Designing a minibinder for a MoaD/ThiS family protein

The binder covers a largely hydrophobic stretch of β-strands, bordered by loops and a helix, on a MoaD/ThiS family protein from Tissierellia.

Target sequence: MIKTKVRFASYLQEITGAWEEAWQISDGSNIYELIDKLIACYGKKLEDAIYGEDGEQRPGLRILLNGRDIRFLDDEKLVLSNGDIVLILPVLAGG

Starting binder, a helical protein of 90 residues: SKTNFKIGSIYIIIWLIEQFGPIEDTEYLDFIDEELDVLYKFVKNLKDEKILKELKPIVEKLRNLMKEYIPKDNKKILEKFEKLYKEVNQ

Predicted structure:
């Protein structure tokens, strides 16, 4: 098991009840497996915040793994390590 | 609680600045801009002196980071931060 920290920005905190949480996940898991666990825990509200109707990550939403946007990382860089910090920064509602 | 969420937002802003240094990405600047508004409204109505005491050193750290890394011509963000800073330190 590896330990990660997940940080929820903006209105995501109202969905999760926290700005930061510790999460344990199996060795060799990637960021998308962690996101699946988060959605299983917090339900459709979190899923809808992250994914559009097409099932793709919303263009304005950012998921940072140790400060790097996961959309620009190679697949092997998406594998999580112990102590990783994940920030989910949602599409801003207005502004 | 809602109080813990708003304190968390300051830590997230600090962390973003520490990761990127000079922030020029407009989506991160828009996030900082929006969260400074939310934080200001929270602090303006805050009655808990213990939480204000906890915020003072955190806001001081953010001030130093803003001076170093936020573009000086970004008047909107800097003015919003100054309002927050003054409210915390009254």
């Amino acid at each position: 098991m590896i330990k990660t920290k997940v940080r929820f920005a903006s209105y995501l905190q109202e969905i999760t009840g926290a700005w930061e949480e510790a999460w344990q996940i199996s060795d060799g898991s990637n960021i998308y497996e962690l996101i699946d666990k988060l959605i299983a825990c917090y339900g459709k509200k979190l899923e809808d915040a992250i994914y559009g109707e097409d099932g793709e990550q919303r263009p304005g939403l950012r998921i940072l793994l140790n400060g790097r946007d996961i959309r620009f990382l190679d697949d092997e860089k998406l594998v999580l390590s112990n102590g990783d910090i994940v920030l989910i920064l949602p599409v801003l509602a207005g502004g | 609680s809602k109080t813990n969420f708003k304190i968390g937002s300051i830590y997230i802003i600090i962390w973003l600045i520490e990761q990127f240094g000079p922030i020029e990405d407009t989506e991160y600047l828009d996030f900082i801009d929006e969260e400074l508004d939310v934080l200001y409204k929270f602090v303006k109505n805050l009655k808990d002196e213990k939480i204000l005491k906890e915020l003072k050193p955190i806001v001081e750290k953010l001030r130093n980071l803003m001076k170093e890394y936020i573009p000086k011509d970004n008047k909107k963000i800097l003015e919003k931060f100054e309002k927050l800073y003054k409210e915390v330190n009254q």

All structures here are models, and every effect on binding is predicted from them, not measured. Each design makes replacements in the best binder so far, called the reference, and is compared with it.

1. Leu16Phe, in the binder's first helix, is predicted to weaken binding. Leucine rests against Leu87 on the target's sheet, whereas the phenylalanine variant cannot be placed reliably. A rigid ring may be too bulky for this spot.

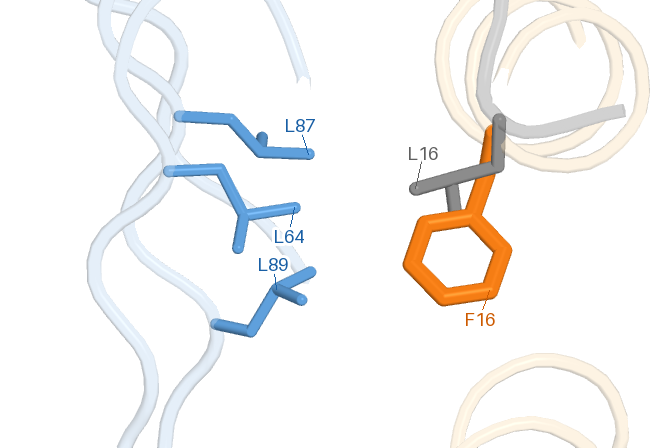
Leu16Phe near target Leu64, Leu87 and Leu89, with the old side chain gray, the new one orange and target residues blue. In every panel, a dashed line is a polar contact in that particular model; the discussion ignores those that don't recur across predictions.

2. Glu35Met, in the second helix, comes out behind in the prediction. Glutamate only grazes the target's Ser10, and methionine leaves the binding mode uncertain. A polar side chain may suit this edge better, though so faint a contact explains little.

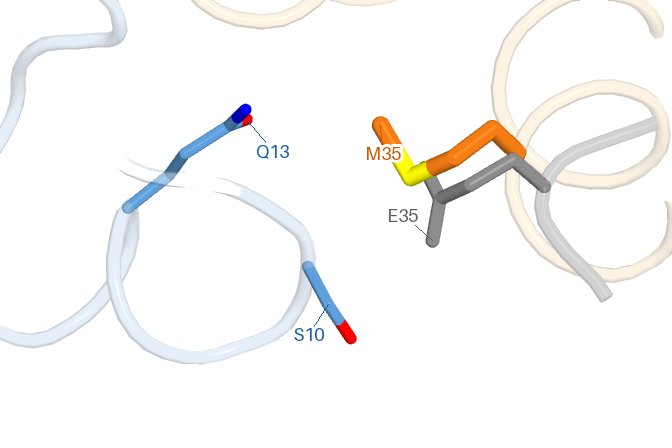
Glu35Met beside target Ser10 and Gln13.

3. For Phe31Leu, the predicted effect is negative. The second-helix phenylalanine lies across the target's Ala9, Leu89 and Leu92, and no dependable complex emerges with leucine. Although still hydrophobic, leucine probably covers too little of this patch.

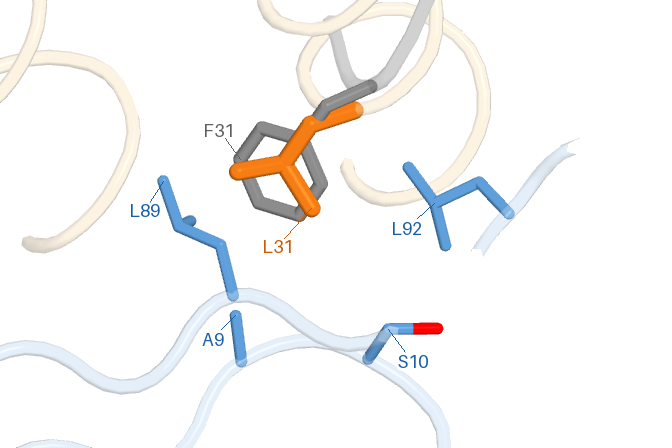
Phe31Leu with target Ala9, Ser10, Leu89 and Leu92.

4. Trp15Tyr together with Glu27Ala is predicted to strengthen binding, and the pair enters the reference. In the first helix, tryptophan lies against target Asn66, Gly67, Ile85 and Leu87; tyrosine keeps the Leu87 contact and hydrogen-bonds to the Gly67 backbone. In the second, alanine gives up a salt bridge to target Arg62 and only brushes that residue and Leu92. The binder's Phe5 also gains contact with target Glu14. The new hydrogen bond could explain the gain, but neither replacement is tested alone.

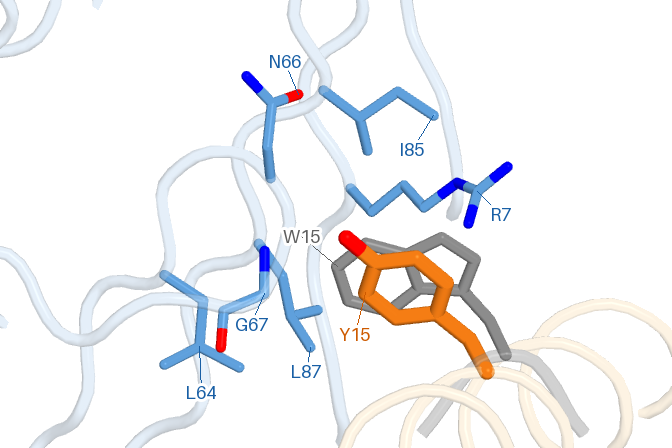
Trp15Tyr among target Asn66, Gly67, Ile85 and Leu87.

5. Tyr28Trp is predicted to be very harmful. From the second helix, tyrosine nestles against the target's Arg62, Leu64 and Leu89. With tryptophan the model finds no convincing arrangement, which suggests that the larger ring system does not fit there.

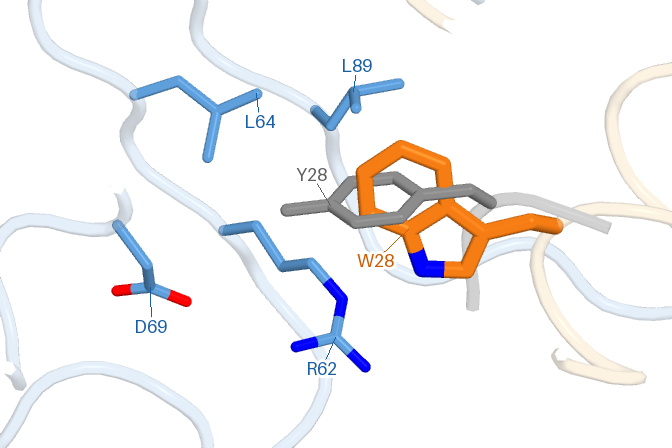
Tyr28Trp with target Arg62, Leu64 and Leu89.

6. Phe5Asn comes out ahead in the prediction and is carried forward. Near the start of the first helix, phenylalanine touches target Gln13, Glu14, Gly17 and Ala18. Asparagine stays against Gln13 and Ala18 and adds a hydrogen bond to the backbone of target Trp19. A small amide seems to suit this loop's exposed backbone better than a nonpolar ring does.

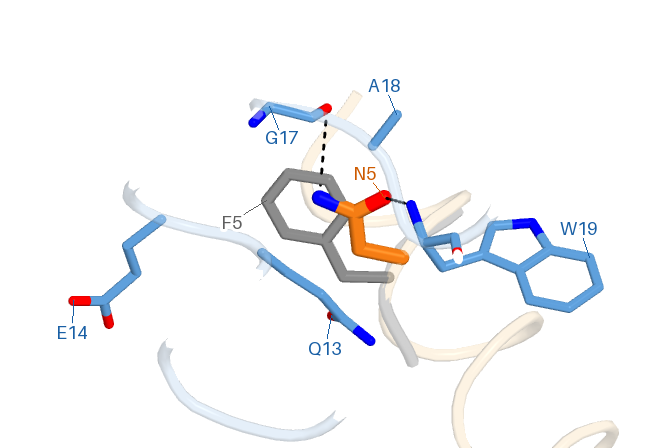
Phe5Asn beside target Gln13, Ala18 and Trp19.

7. Combining Gly8Ser with Phe31Ile is predicted to weaken binding sharply. The first-helix glycine sits just within reach of target Trp19, and phenylalanine covers target Ala9 and Leu89. The variant has no trustworthy placement. Serine may crowd the interface, or isoleucine may leave a gap, as leucine presumably does in design 3.

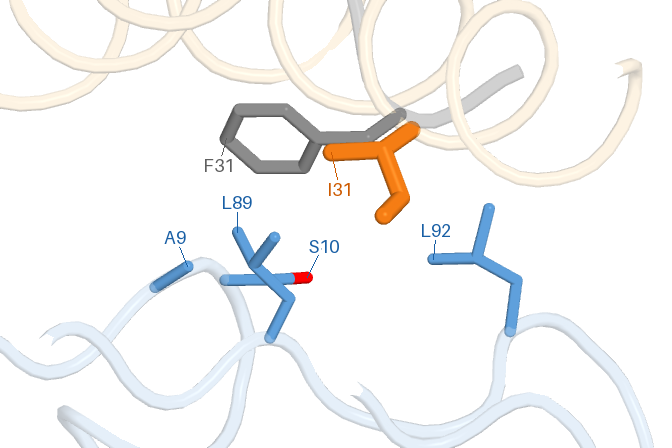
Phe31Ile near target Ala9 and Leu89.

8. Asp25Glu, in the loop between the first two helices, is predicted to be harmless, with no gain, so the reference stands. Aspartate forms a salt bridge with target Arg62, which the longer glutamate hardly contacts. That exact pairing appears dispensable, at least while the negative charge remains.

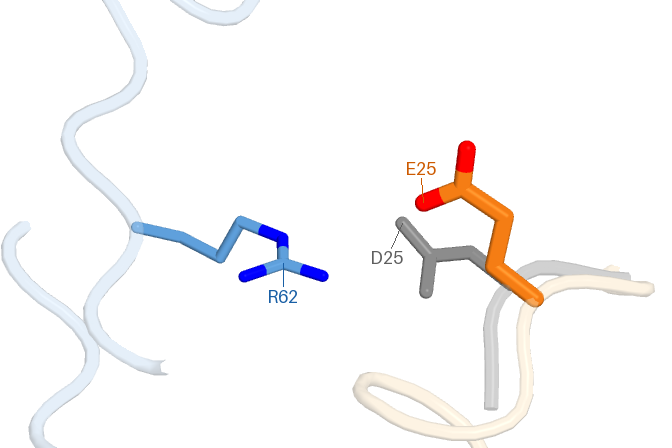
Asp25Glu next to target Arg62.

9. Met66Ile leaves predicted binding about level and is not kept. Neither side chain makes lasting contact with the target from this third-helix position, so little change is to be expected.

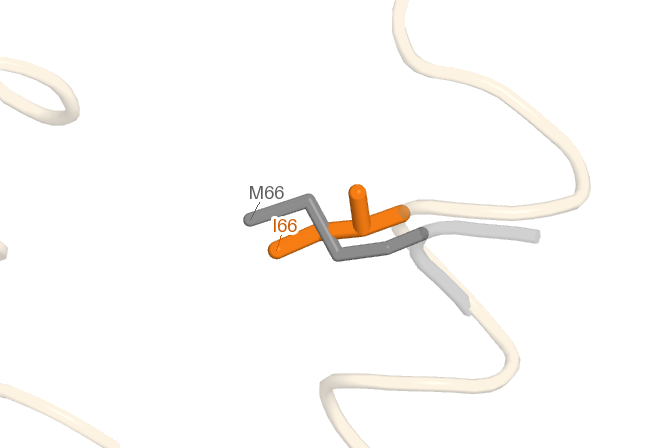
Met66Ile, with no target residue close enough to draw.

10. Tyr11Lys is predicted to be helpful and joins the reference. Both side chains lie against target Trp19 from the first helix. Lysine can lay its carbon chain along an indole ring while keeping its charge in water, and might add a cation–π attraction. The contact partner is unchanged, however, so the reason for the gain is unclear.

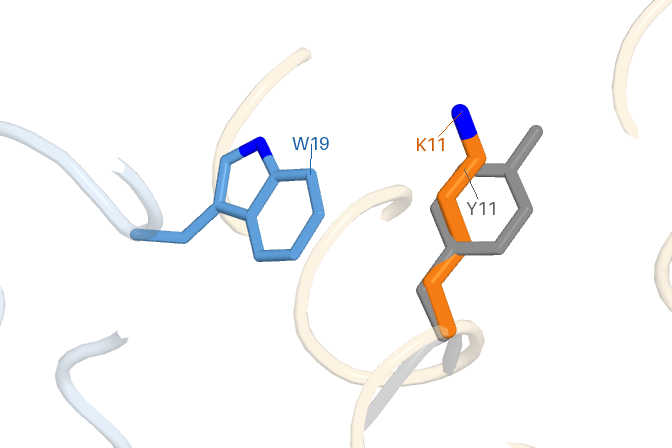
Tyr11Lys against target Trp19.

11. Asn4Asp with Gly8Lys falls far behind in the prediction. Both original residues skim target Trp19 from the first helix, and the doubly changed binder settles into no credible position. A long side chain may lack room at position 8, but the new negative charge at position 4 could also be responsible.

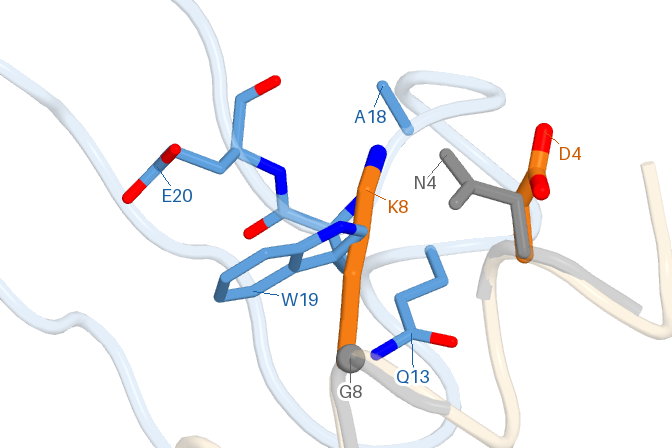
Gly8Lys and Asn4Asp laid onto the earlier design's pose, near target Gln13, Ala18, Trp19 and Glu20.

12. The predicted effect of Gly8Met plus Ala27Phe is strongly negative. Methionine now presses on target Trp19. Where alanine touches only target Val91, phenylalanine also reaches Gly60, Leu61, Arg62 and Leu89, while the binder's Tyr28 loses its contact with Arg62. The added bulk may disturb an existing fit, so more contact need not mean a better interface.

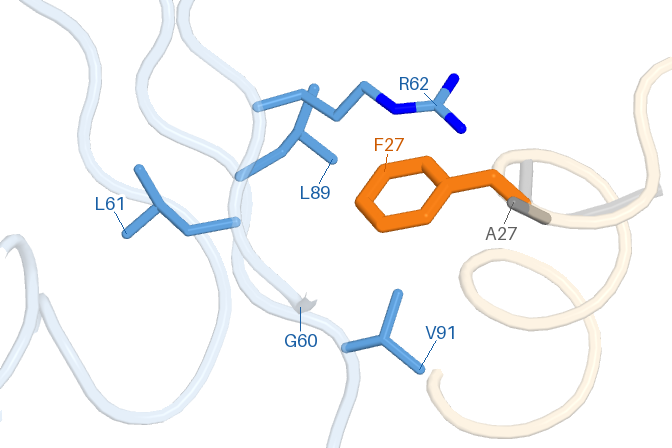
Ala27Phe among target Gly60, Leu61, Arg62, Leu89 and Val91.

13. Phe20Asp and Asp25Arg together are predicted to weaken binding greatly. Phenylalanine, late in the first helix, lightly touches target Leu64 and Gly67; aspartate retains only the faint Gly67 contact. Arginine at position 25 loses the salt bridge to target Arg62 and finds no steady partner. The binder's Asp30 and Phe31 pick up target Leu92, evidently without compensating. Charge repulsion and lost hydrophobic cover are both plausible causes.

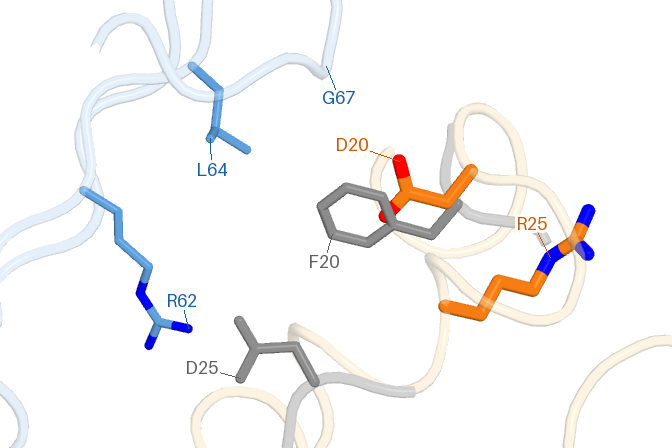
Phe20Asp and Asp25Arg with target Arg62, Leu64 and Gly67.

14. Ser9Phe is predicted to be severely harmful. The first-helix serine hydrogen-bonds to target Gln13, whereas phenylalanine can only lean on it, and the binder's Phe31 gains contact with target Leu92. The loss probably reflects the missing hydrogen bond, the extra bulk, or both.

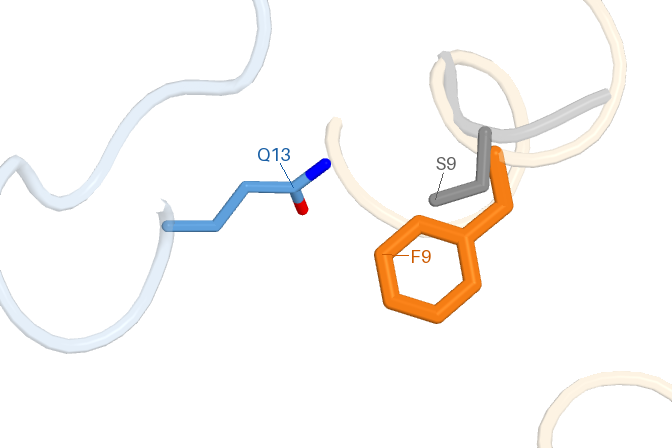
Ser9Phe beside target Gln13.

15. With Leu16Tyr, the design comes out well behind in the prediction. Tyrosine contacts target Leu64 in place of Leu87, and the binder's Phe20 takes over from its Gln19 against target Gly67. Taken with design 1, this suggests that an aromatic ring is a poor fit where leucine meets the sheet.

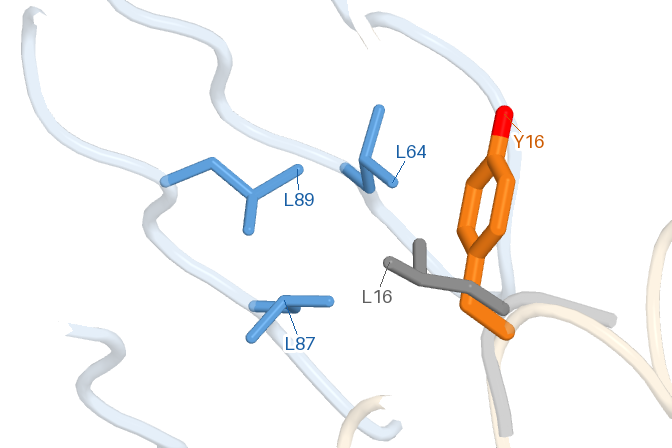
Leu16Tyr near target Leu64, Leu87 and Leu89.

16. For Ile12Trp paired with Phe31Met, the predicted effect is large and negative. The first-helix isoleucine fits among target Ala9, Trp19 and Leu87, with Phe31 covering Ala9 and Leu89 nearby. The variant cannot be positioned with any certainty. Tryptophan may overfill its site and methionine may underfill the other, but their effects cannot be separated.

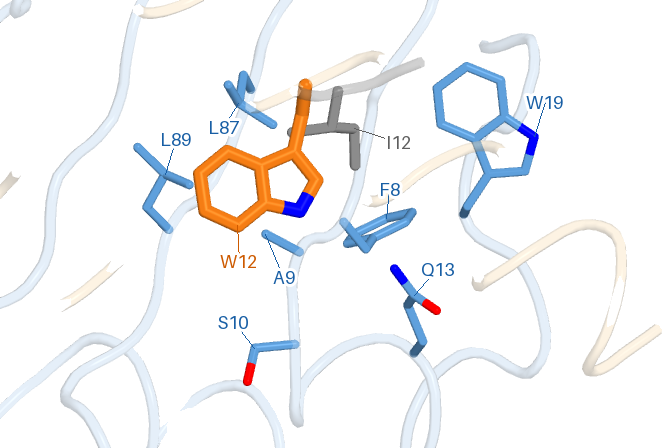
Ile12Trp with target Ala9, Trp19, Leu87 and Leu89.

17. Ala27Leu with Phe31Trp is predicted to be roughly neutral, and the reference is unchanged. Leucine contacts target Gly60 and Arg62 instead of Val91. Tryptophan keeps target Ala9 and Leu89, adds Leu92 and hydrogen-bonds to Ser10, as the binder's Glu35 now does too. A larger aromatic seems acceptable at position 31, though the two replacements could be offsetting each other.

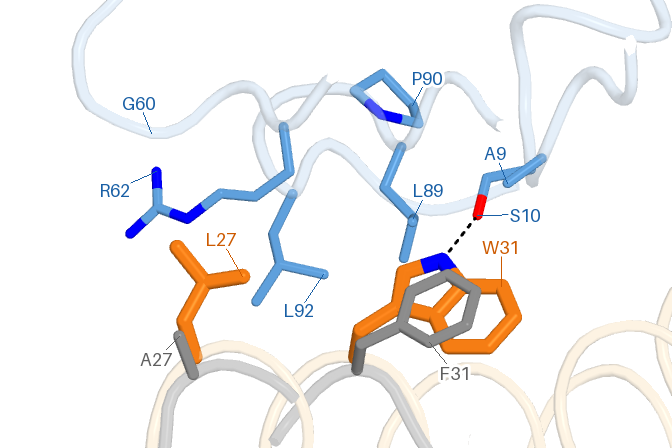
Phe31Trp and Ala27Leu near target Ala9, Ser10, Gly60, Arg62, Leu89 and Leu92.

The best binder overall is design 10, which carries Phe5Asn, Tyr11Lys, Trp15Tyr and Glu27Ala. It is predicted to bind far better than the starting one, with a confidently modelled interface.

Final sequence: SKTNNKIGSIKIIIYLIEQFGPIEDTAYLDFIDEELDVLYKFVKNLKDEKILKELKPIVEKLRNLMKEYIPKDNKKILEKFEKLYKEVNQ

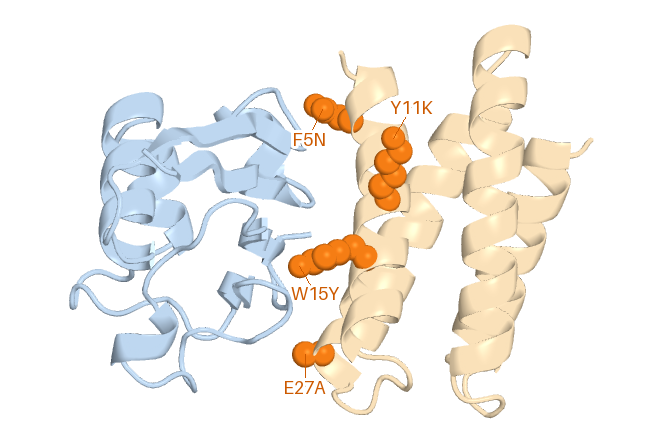
The final complex, with the target pale blue, the binder pale orange and side chains that differ from the start as orange spheres.

Against this target, the predictions favor a closely fitted hydrophobic center. The binder's Ile12 and Leu16 supply aliphatic side chains against target Leu87, Tyr28 lies over target Arg62, Leu64 and Leu89, and an aromatic at position 31 covers target Ala9 and Leu89.

Around that center, they favor polar groups with specific partners. The binder's Asn5 hydrogen-bonds to the target backbone at Gly17 and Trp19, Ser9 to target Gln13, and Tyr15 to the backbone of target Gly67. Lys11 lies along target Trp19, while Asp25, for which glutamate also serves, faces target Arg62.

The predictions argue against aromatics at binder position 16, phenylalanine at 9, tryptophan at 28, leucine at 31 and methionine at 35. On less direct evidence, from paired replacements, they also favor keeping Gly8 and Phe20 and avoiding tryptophan at 12, phenylalanine at 27 and a positive charge at 25.